Minibinder variants against a phage tail protein

The target is a phage tail protein from Pseudomonadota.

Target sequence: MFEEYLGVIKALGFQFTPENWNWCSGALIAINQNPGLFSLIGCQYDGDCRNSFGLPDLRGRIPVGYGMGPGLSPRALGERHGWPTRPITRDTLAAHSHSTSYNPAGGGNESETSVLVAETHGAAPAADGNYLAMRSNALGTATSGFTYVSAEEATTAGTVRLGGVATSGGGGGGFINEGLVVNEAGAFTPSLIDLTQPSLVVNYCICTEGLYPARS

Starting binder: SLGAELIELEPLSSRDPDYYTAVFEMDYEVPLQPPERIAAAFGLSDDFDIDNPYTKRKGDKQKLIVNLRRKQ

Co-folded model of the target and the binder:
């Protein structure tokens, strides 16, 4: 059996505790069974300081040096920090966009304009709802004069399209909300981001019986 | 029973009155058992959880030190 300083923590390559060592698993230890170790580490890791004190818990944790390095946060003995996973939150998302598509199916993409002219001689003055027609004289006979007929008479006689009338820029109909698709991205069931560093598990143990270190 | 004798039973935590330290004395050669085997050996499996068993050598004997917590 080798001699070691009481309270030393070592990484071991095997899965058991040697005689005079215990796991760094955060267990509570009775003070009356380990008074020497208690006098060194106190309750800095855990315990009520009356009946028990806690061992360090290094399961899944990286040990960090005590103190304050230049440009780094101060670290006190027994402090715990970090998370193995974190959610993505709104304030941690990068600026991004989604693809979209729009299909206004059945919307009017083209417009037509037509002017209907009656295929009969004019018999009425210009009025709301009257059609252009062939010329008639002032007595209603075919030559010059009236160029309109009533809507009823135009319906009876028939109509044709006036040539040379064009409409352009027939835009779409109104916006069809059901035609817009905003495509999703990402997982249907989102998961936490894993923050675990590349690491290799070893067995951390603390010396519970050994040489009492002299204070200087 | 492991050939062990209970020599001490004390409260372990002021924050949990159902938590105790139990100390047994047994022959040094008796290997440390997992908590489930220790609980079975002492007839404690129904009523107590055992955690963190360890030993301390005392000549040709050893102490087996365990934490006991009454099951909820």
């Amino acid at each position: 059996m080798f001699e070691e300083y009481l309270g030393v923590i070592k990484a071991l390559g095997f899965q058991f505790t040697p005689e005079n060592w215990n796991w760094c698993s955060g267990a509570l230890i009775a003070i009356n069974q380990n008074p020497g170790l208690f006098s060194l580490i106190g309750c800095q890791y855990d315990g009520d300081c009356r009946n028990s004190f806690g061992l360090p818990d290094l399961r899944g944790r990286i040990p960090v040096g005590y103190g304050m390095g230049p440009g780094l946060s101060p670290r006190a003995l027994g402090e715990r920090h970090g998370w193995p996973t974190r959610p993505i939150t709104r304030d941690t998302l990068a600026a991004h966009s989604h693809s979209t598509s729009y299909n206004p199916a059945g919307g009017g993409n083209e417009s037509e304009t037509s002017v209907l002219v009656a295929e009969t001689h004019g018999a009425a003055p210009a009025a709301d709802g009257n059609y252009l027609a062939m010329r008639s004289n002032a007595l209603g006979t075919a030559t010059s004069g009236f160029t309109y007929v009533s809507a009823e008479e135009a319906t009876t006689a028939g109509t044709v399209r006036l040539g040379g009338v064009a409409t352009s820029g027939g835009g779409g109909g109104g916006f069809i909300n059901e035609g817009l698709v905003v495509n999703e991205a990402g997982a249907f069931t989102p998961s936490l981001i894993d923050l675990t560093q590349p690491s290799l598990v070893v067995n951390y143990c603390i010396c519970t019986e050994g040489l009492y270190p002299a204070r200087s | 029973s492991l050939g062990a004798e209970l020599i001490e039973l004390e409260p372990l935590s002021s924050r949990d009155p159902d938590y105790y330290t139990a100390v047994f004395e047994m022959d040094y050669e008796v290997p440390l058992q997992p908590p489930e085997r220790i609980a079975a050996a002492f007839g404690l499996s129904d009523d107590f959880d055992i955690d963190n068993p360890y030993t301390k050598r005392k000549g040709d004997k050893q102490k087996l030190i365990v934490n006991l917590r009454r099951k909820q």

Every structure and binding outcome here comes from computation rather than measurement.

1. Problem: Any predicted binding penalty from the binder mutations N52L and K56Y? Solution: Yes, a large one. In the starting binder, loop residue N52 rests against target A27, while strand residue K56 hydrogen-bonds to target Q33 and N34 and forms a salt bridge with E209. The variant cannot be placed reliably, and neither mutation can be blamed alone.

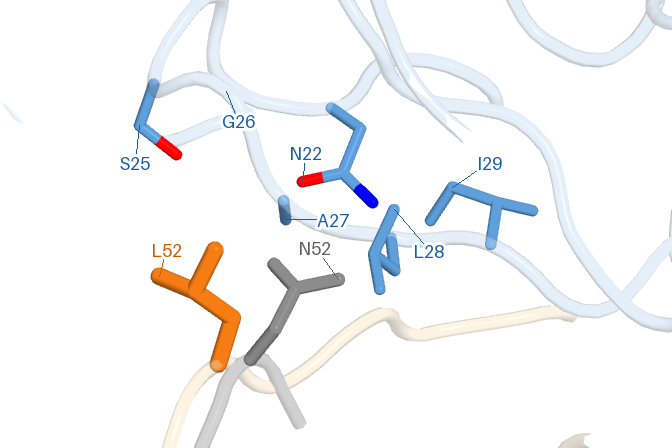
N52L overlaid on the earlier pose, with the old side chain gray, the new one orange, and target N22, S25, G26, A27, L28 and I29 blue. Each close-up shows one of several predicted models, with close polar atoms joined by dashes; only those that persist from model to model count as bonds in the text.

2. Problem: Might the T21Y variant be expected to bind more poorly? Solution: No; it should bind far better. Both side chains lean on target A30 from a binder strand. The larger ring plausibly covers that nonpolar spot more fully, although binder E8 loses its hydrogen bond to target N32. T21Y is carried forward.

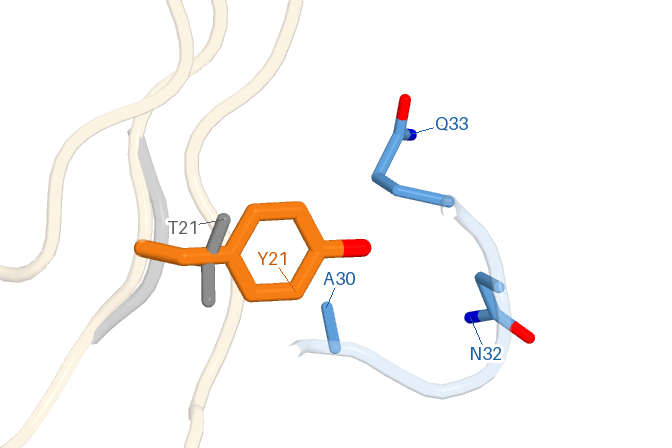
T21Y with target A30, N32 and Q33.

3. Problem: Does the L12S variant outperform the best design so far in predicted binding? Solution: No, it falls far short. Binder loop residue L12 nestles against target L28, A30 and S52, with a backbone hydrogen bond to S52. Serine holds no lasting contact and the pose changes, suggesting that leucine's greasy side chain anchors this loop.

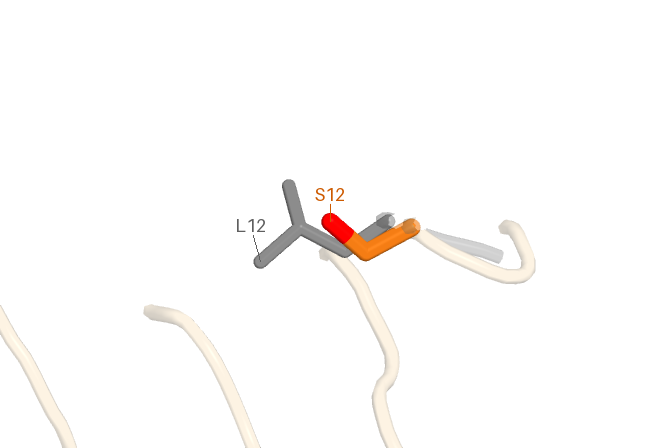
L12S, with the old binder overlaid on the new pose and no target residue near enough to draw.

4. Problem: Does P11L weaken or strengthen predicted binding? Solution: Neither; it is about steady. Proline, on a binder strand, only grazes target N51, whereas leucine hydrogen-bonds to it through the backbone. The added bond brings no clear benefit, and P11 stays.

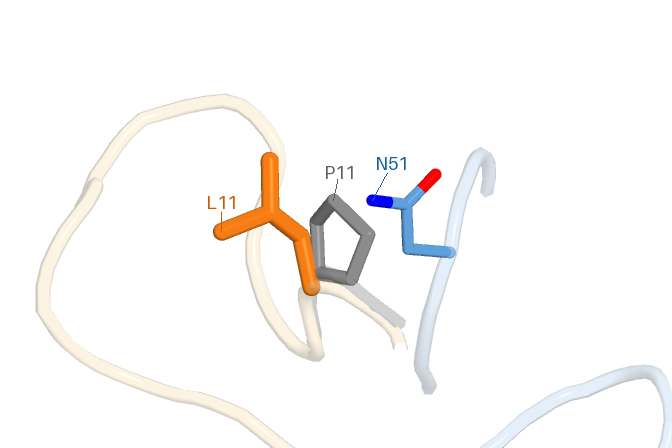
P11L with target N51.

5. Problem: Which direction does predicted affinity move with S14K? Solution: Downward. Binder loop residue S14 hydrogen-bonds to target D48 through both backbone and side chain. Lysine keeps only the backbone bond and lies against target R50, where the positive charges probably repel.

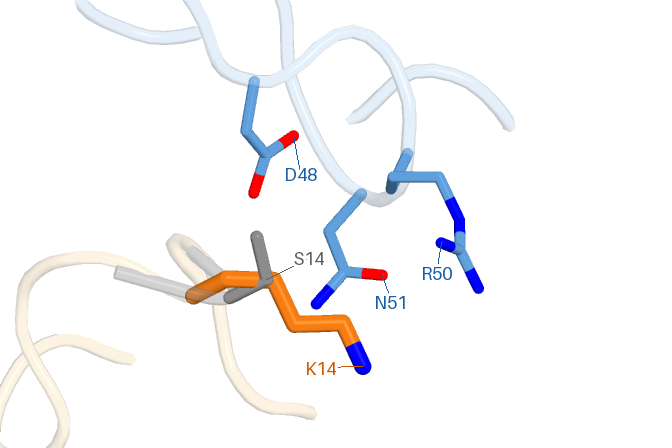
S14K with target D48, R50 and N51.

6. Problem: Any predicted binding penalty from Y21K? Solution: Yes, a penalty. Binder Y21 sits against target A30, but lysine finds no stable partner and the binder adopts another pose. A flexible, charged side chain seems poorly suited to this nonpolar spot.

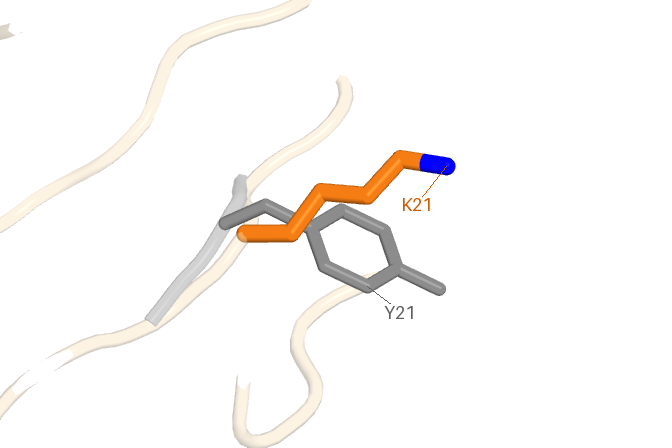
Y21K, with the old binder overlaid on the new pose and no target residue near enough to draw.

7. Problem: Might the K56L variant be expected to bind more poorly? Solution: Yes, far poorer binding is expected. Leucine merely brushes target N20, Q33, T208 and E209, giving up lysine's hydrogen bonds to Q33 and N34 and its salt bridge to E209. That polar network appears to outweigh new contacts from binder Y54 and R57 to target N22 and E19, respectively.

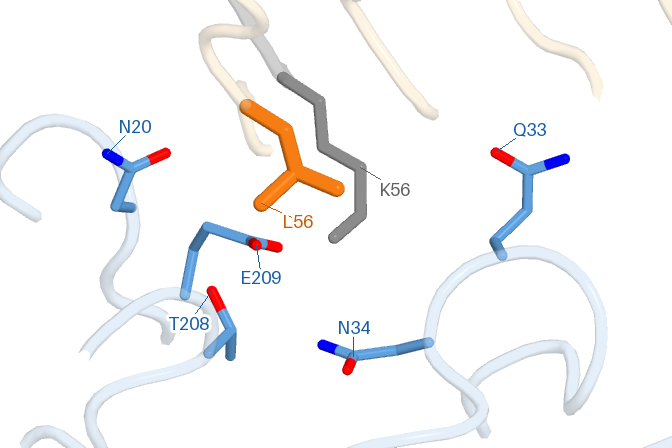
K56L with target N20, Q33, N34, T208 and E209.

8. Problem: Does the variant with L12Y and R15N outperform the best design so far? Solution: No, its predicted binding is far weaker. The binder loop loses both L12's hold on target L28, A30 and S52 and R15's hydrogen bond to the target G47 backbone, and the pose changes. Tyrosine may be too bulky here, but its effect cannot be separated from that of R15N.

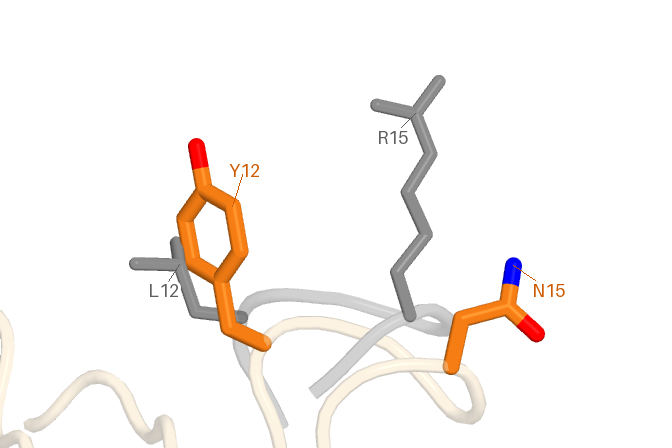
L12Y and R15N, with the old binder overlaid on the new pose and no target residue near enough to draw.

9. Problem: Does S14D weaken or strengthen modelled binding? Solution: Neither; it stays roughly level. Aspartate keeps the backbone bond to target D48 but loses serine's side-chain bond and brings like charges together. A new salt bridge to target R50, which lysine could not make, may offset those costs. The binder keeps S14.

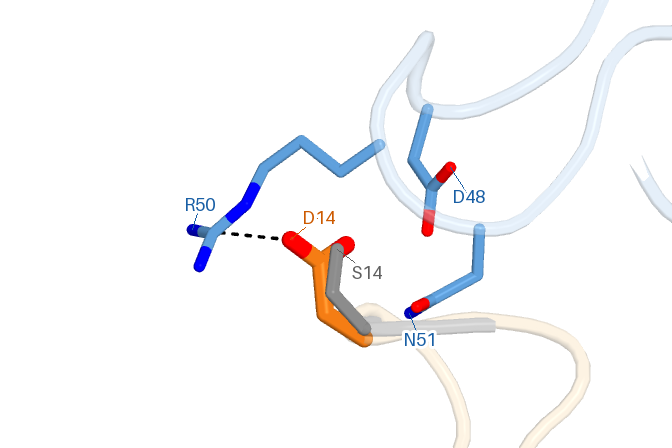
S14D with target D48, R50 and N51.

10. Problem: Which direction does computed affinity move with N67L? Solution: Sharply downward. Binder strand residue N67 hydrogen-bonds to the backbone of target L28, which a leucine side chain cannot do. Losing that bond is a likely cause, though the variant gives no dependable pose to inspect.

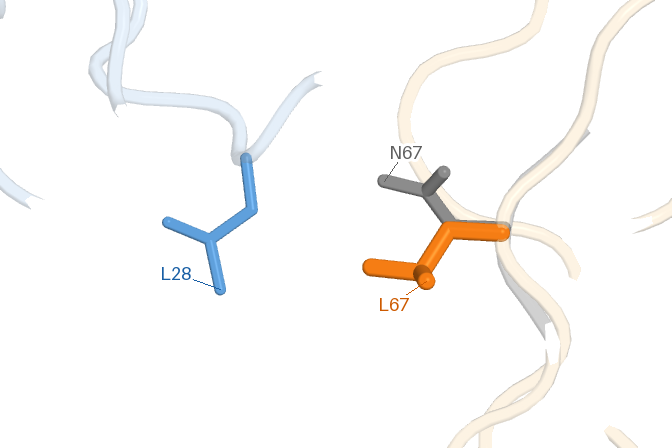
N67L overlaid on the earlier pose, with target L28.

11. Problem: Any predicted binding penalty from Y19L with Y21F? Solution: None; it is a bonus. On this binder strand, L19 only skims target L28, where tyrosine made fuller contact, while F21 keeps a ring against target A30. Binder E8 also regains its hydrogen bond to target N32. Neither mutation can be credited alone, and both are carried forward.

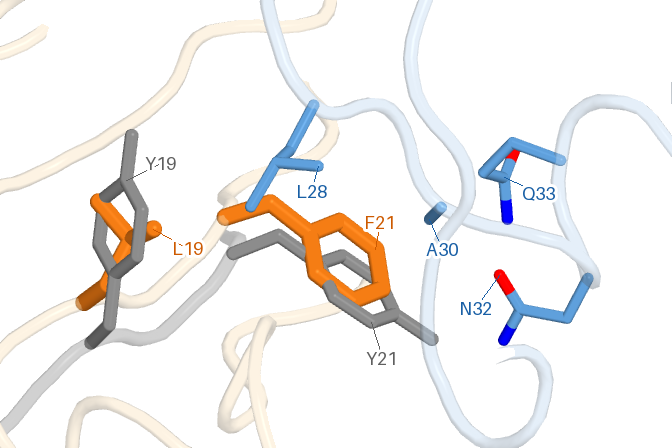
Y19L and Y21F with target L28, A30, N32 and Q33.

12. Problem: Might the E8R variant be expected to bind more poorly? Solution: Yes, it should bind much more poorly. Binder strand residue E8 hydrogen-bonds to target N32 and Q33, which arginine hardly contacts. Binder L12 and S14 also lose their hydrogen bonds to target S52 and D48, respectively. The target's amides seem to favor an acceptor such as glutamate here.

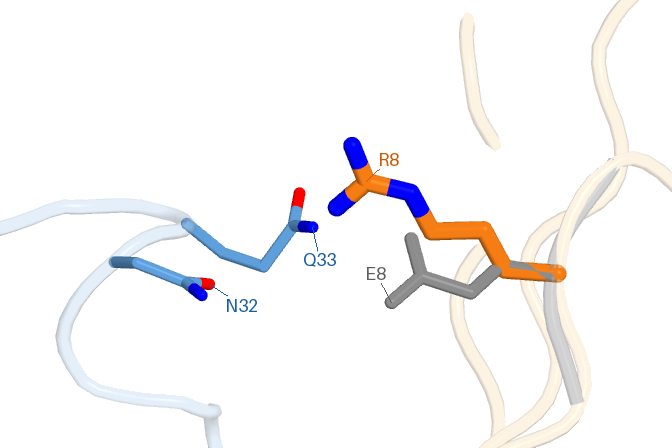
E8R with target N32 and Q33, the old binder overlaid on the new pose.

13. Problem: Does the variant with S14A and V23H outperform the best design so far? Solution: No, it is predicted to bind far worse. Alanine loses serine's bonds to target D48, and histidine, on a strand, only grazes target Q33, where valine fitted closely. The pose shifts, and binder E8 loses its bonds to target N32 and Q33. Either mutation, or both, could be responsible.

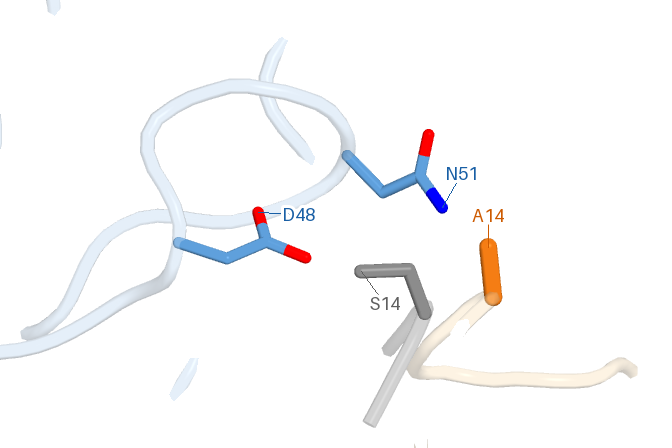
S14A with target D48 and N51.

14. Problem: Do R15M and P53V together weaken or strengthen predicted binding? Solution: They weaken it greatly. Both lie in binder loops. Methionine gives up arginine's contacts with target G47 and D48, while valine meets target W23 more fully than proline does. Binder E8 again loses its hydrogen bonds. The lost polar contacts may dominate, but each mutation's share is unknown.

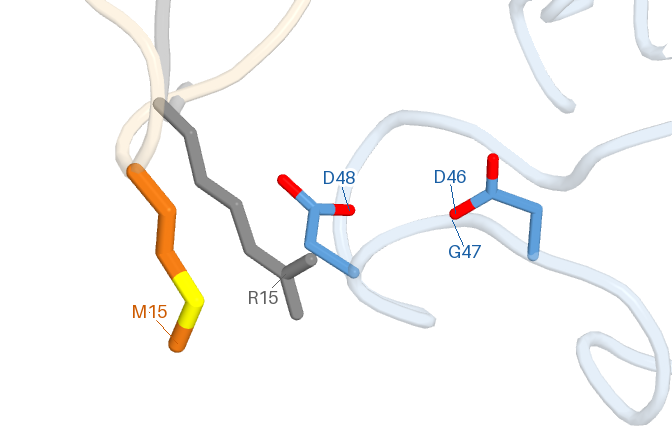
R15M with target D46, G47 and D48.

15. Problem: Which direction does predicted affinity move with A41Q and K63N? Solution: Downward. Binder helix position 41 has no lasting target contact either way. Strand residue K63 hydrogen-bonds to target Q33, but the shorter asparagine does not, and binder I65 loses its contact with Q33 too. This points toward K63N without isolating it.

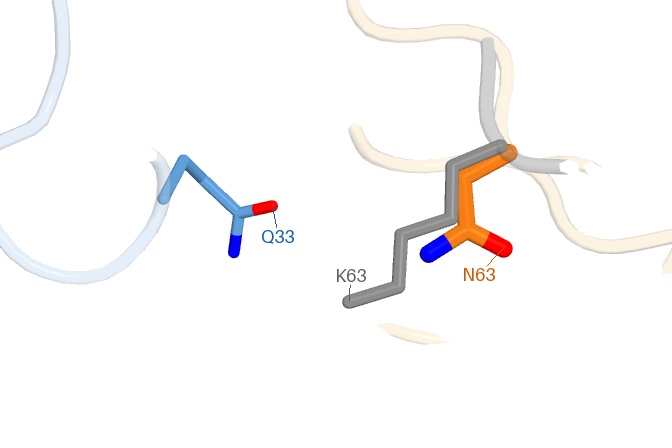
K63N with target Q33.

16. Problem: Any predicted binding penalty from I65K? Solution: Yes, a heavy one. Binder strand residue I65 lies against target Q33, and the lysine variant has no reliable pose. A branched, nonpolar side chain probably supports that glutamine better than a long, charged one.

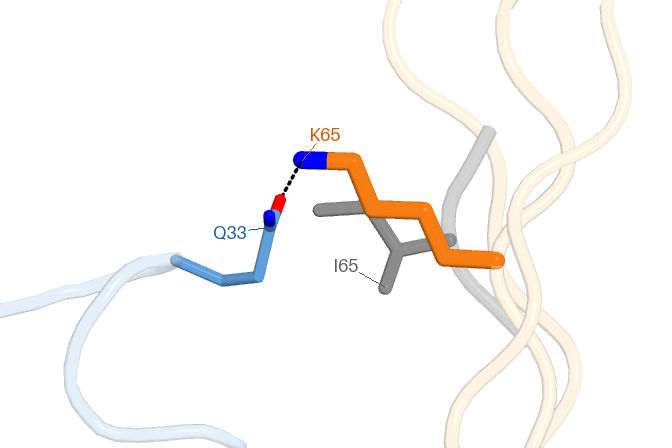
I65K with target Q33.

17. Problem: Might the Q62R variant be expected to bind more poorly? Solution: No; it should bind better. Binder strand residue Q62 has no regular partner on the target, whereas arginine forms a salt bridge with target E19. Binder K58 also gains one with target E209. Better charge pairing likely explains the gain, and Q62R is kept.

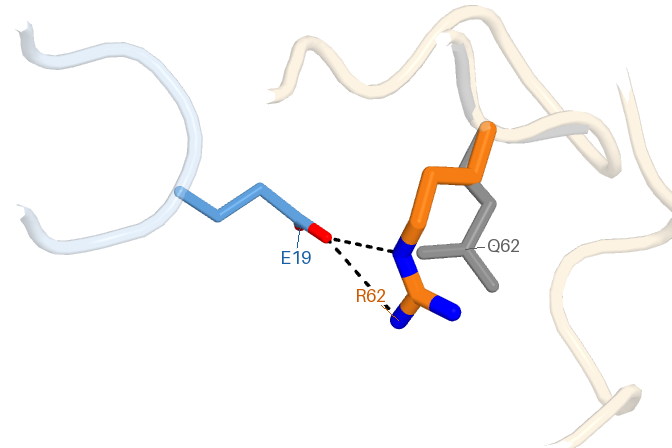
Q62R with target E19.

The best design overall carries Y19L, T21F (by way of T21Y) and Q62R. It has a confidently modelled interface and is predicted to bind far better than the start.

Final binder: SLGAELIELEPLSSRDPDLYFAVFEMDYEVPLQPPERIAAAFGLSDDFDIDNPYTKRKGDKRKLIVNLRRKQ

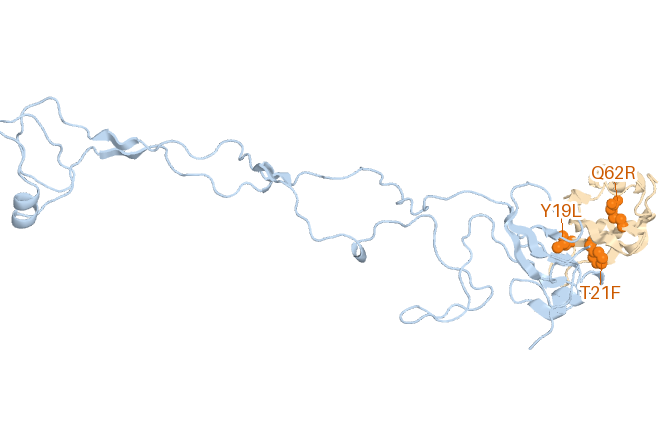
The final complex, with the target pale blue, the binder pale orange, and the side chains changed by Y19L, T21F and Q62R as orange spheres.

Against this target, the predictions favor nonpolar cover around target L28 and A30, with leucine at binder position 12 and an aromatic ring at 21. Around target Q33, they favor glutamate at binder position 8 and isoleucine at 65. Binder N67 supplies a hydrogen bond to the target backbone, and positive side chains at binder positions 56 and 62 pair with target E209 and E19, respectively. Binder position 14 accepts serine or aspartate. Binder R15, V23, N52, P53 and K63 also contact the target, but the evidence for keeping them comes only from paired mutations.

The predictions argue against positive charge at binder positions 8, 14, 21 and 65, against shrinking binder L12 to serine, and against replacing the polar side chains of binder K56 or N67 with leucine.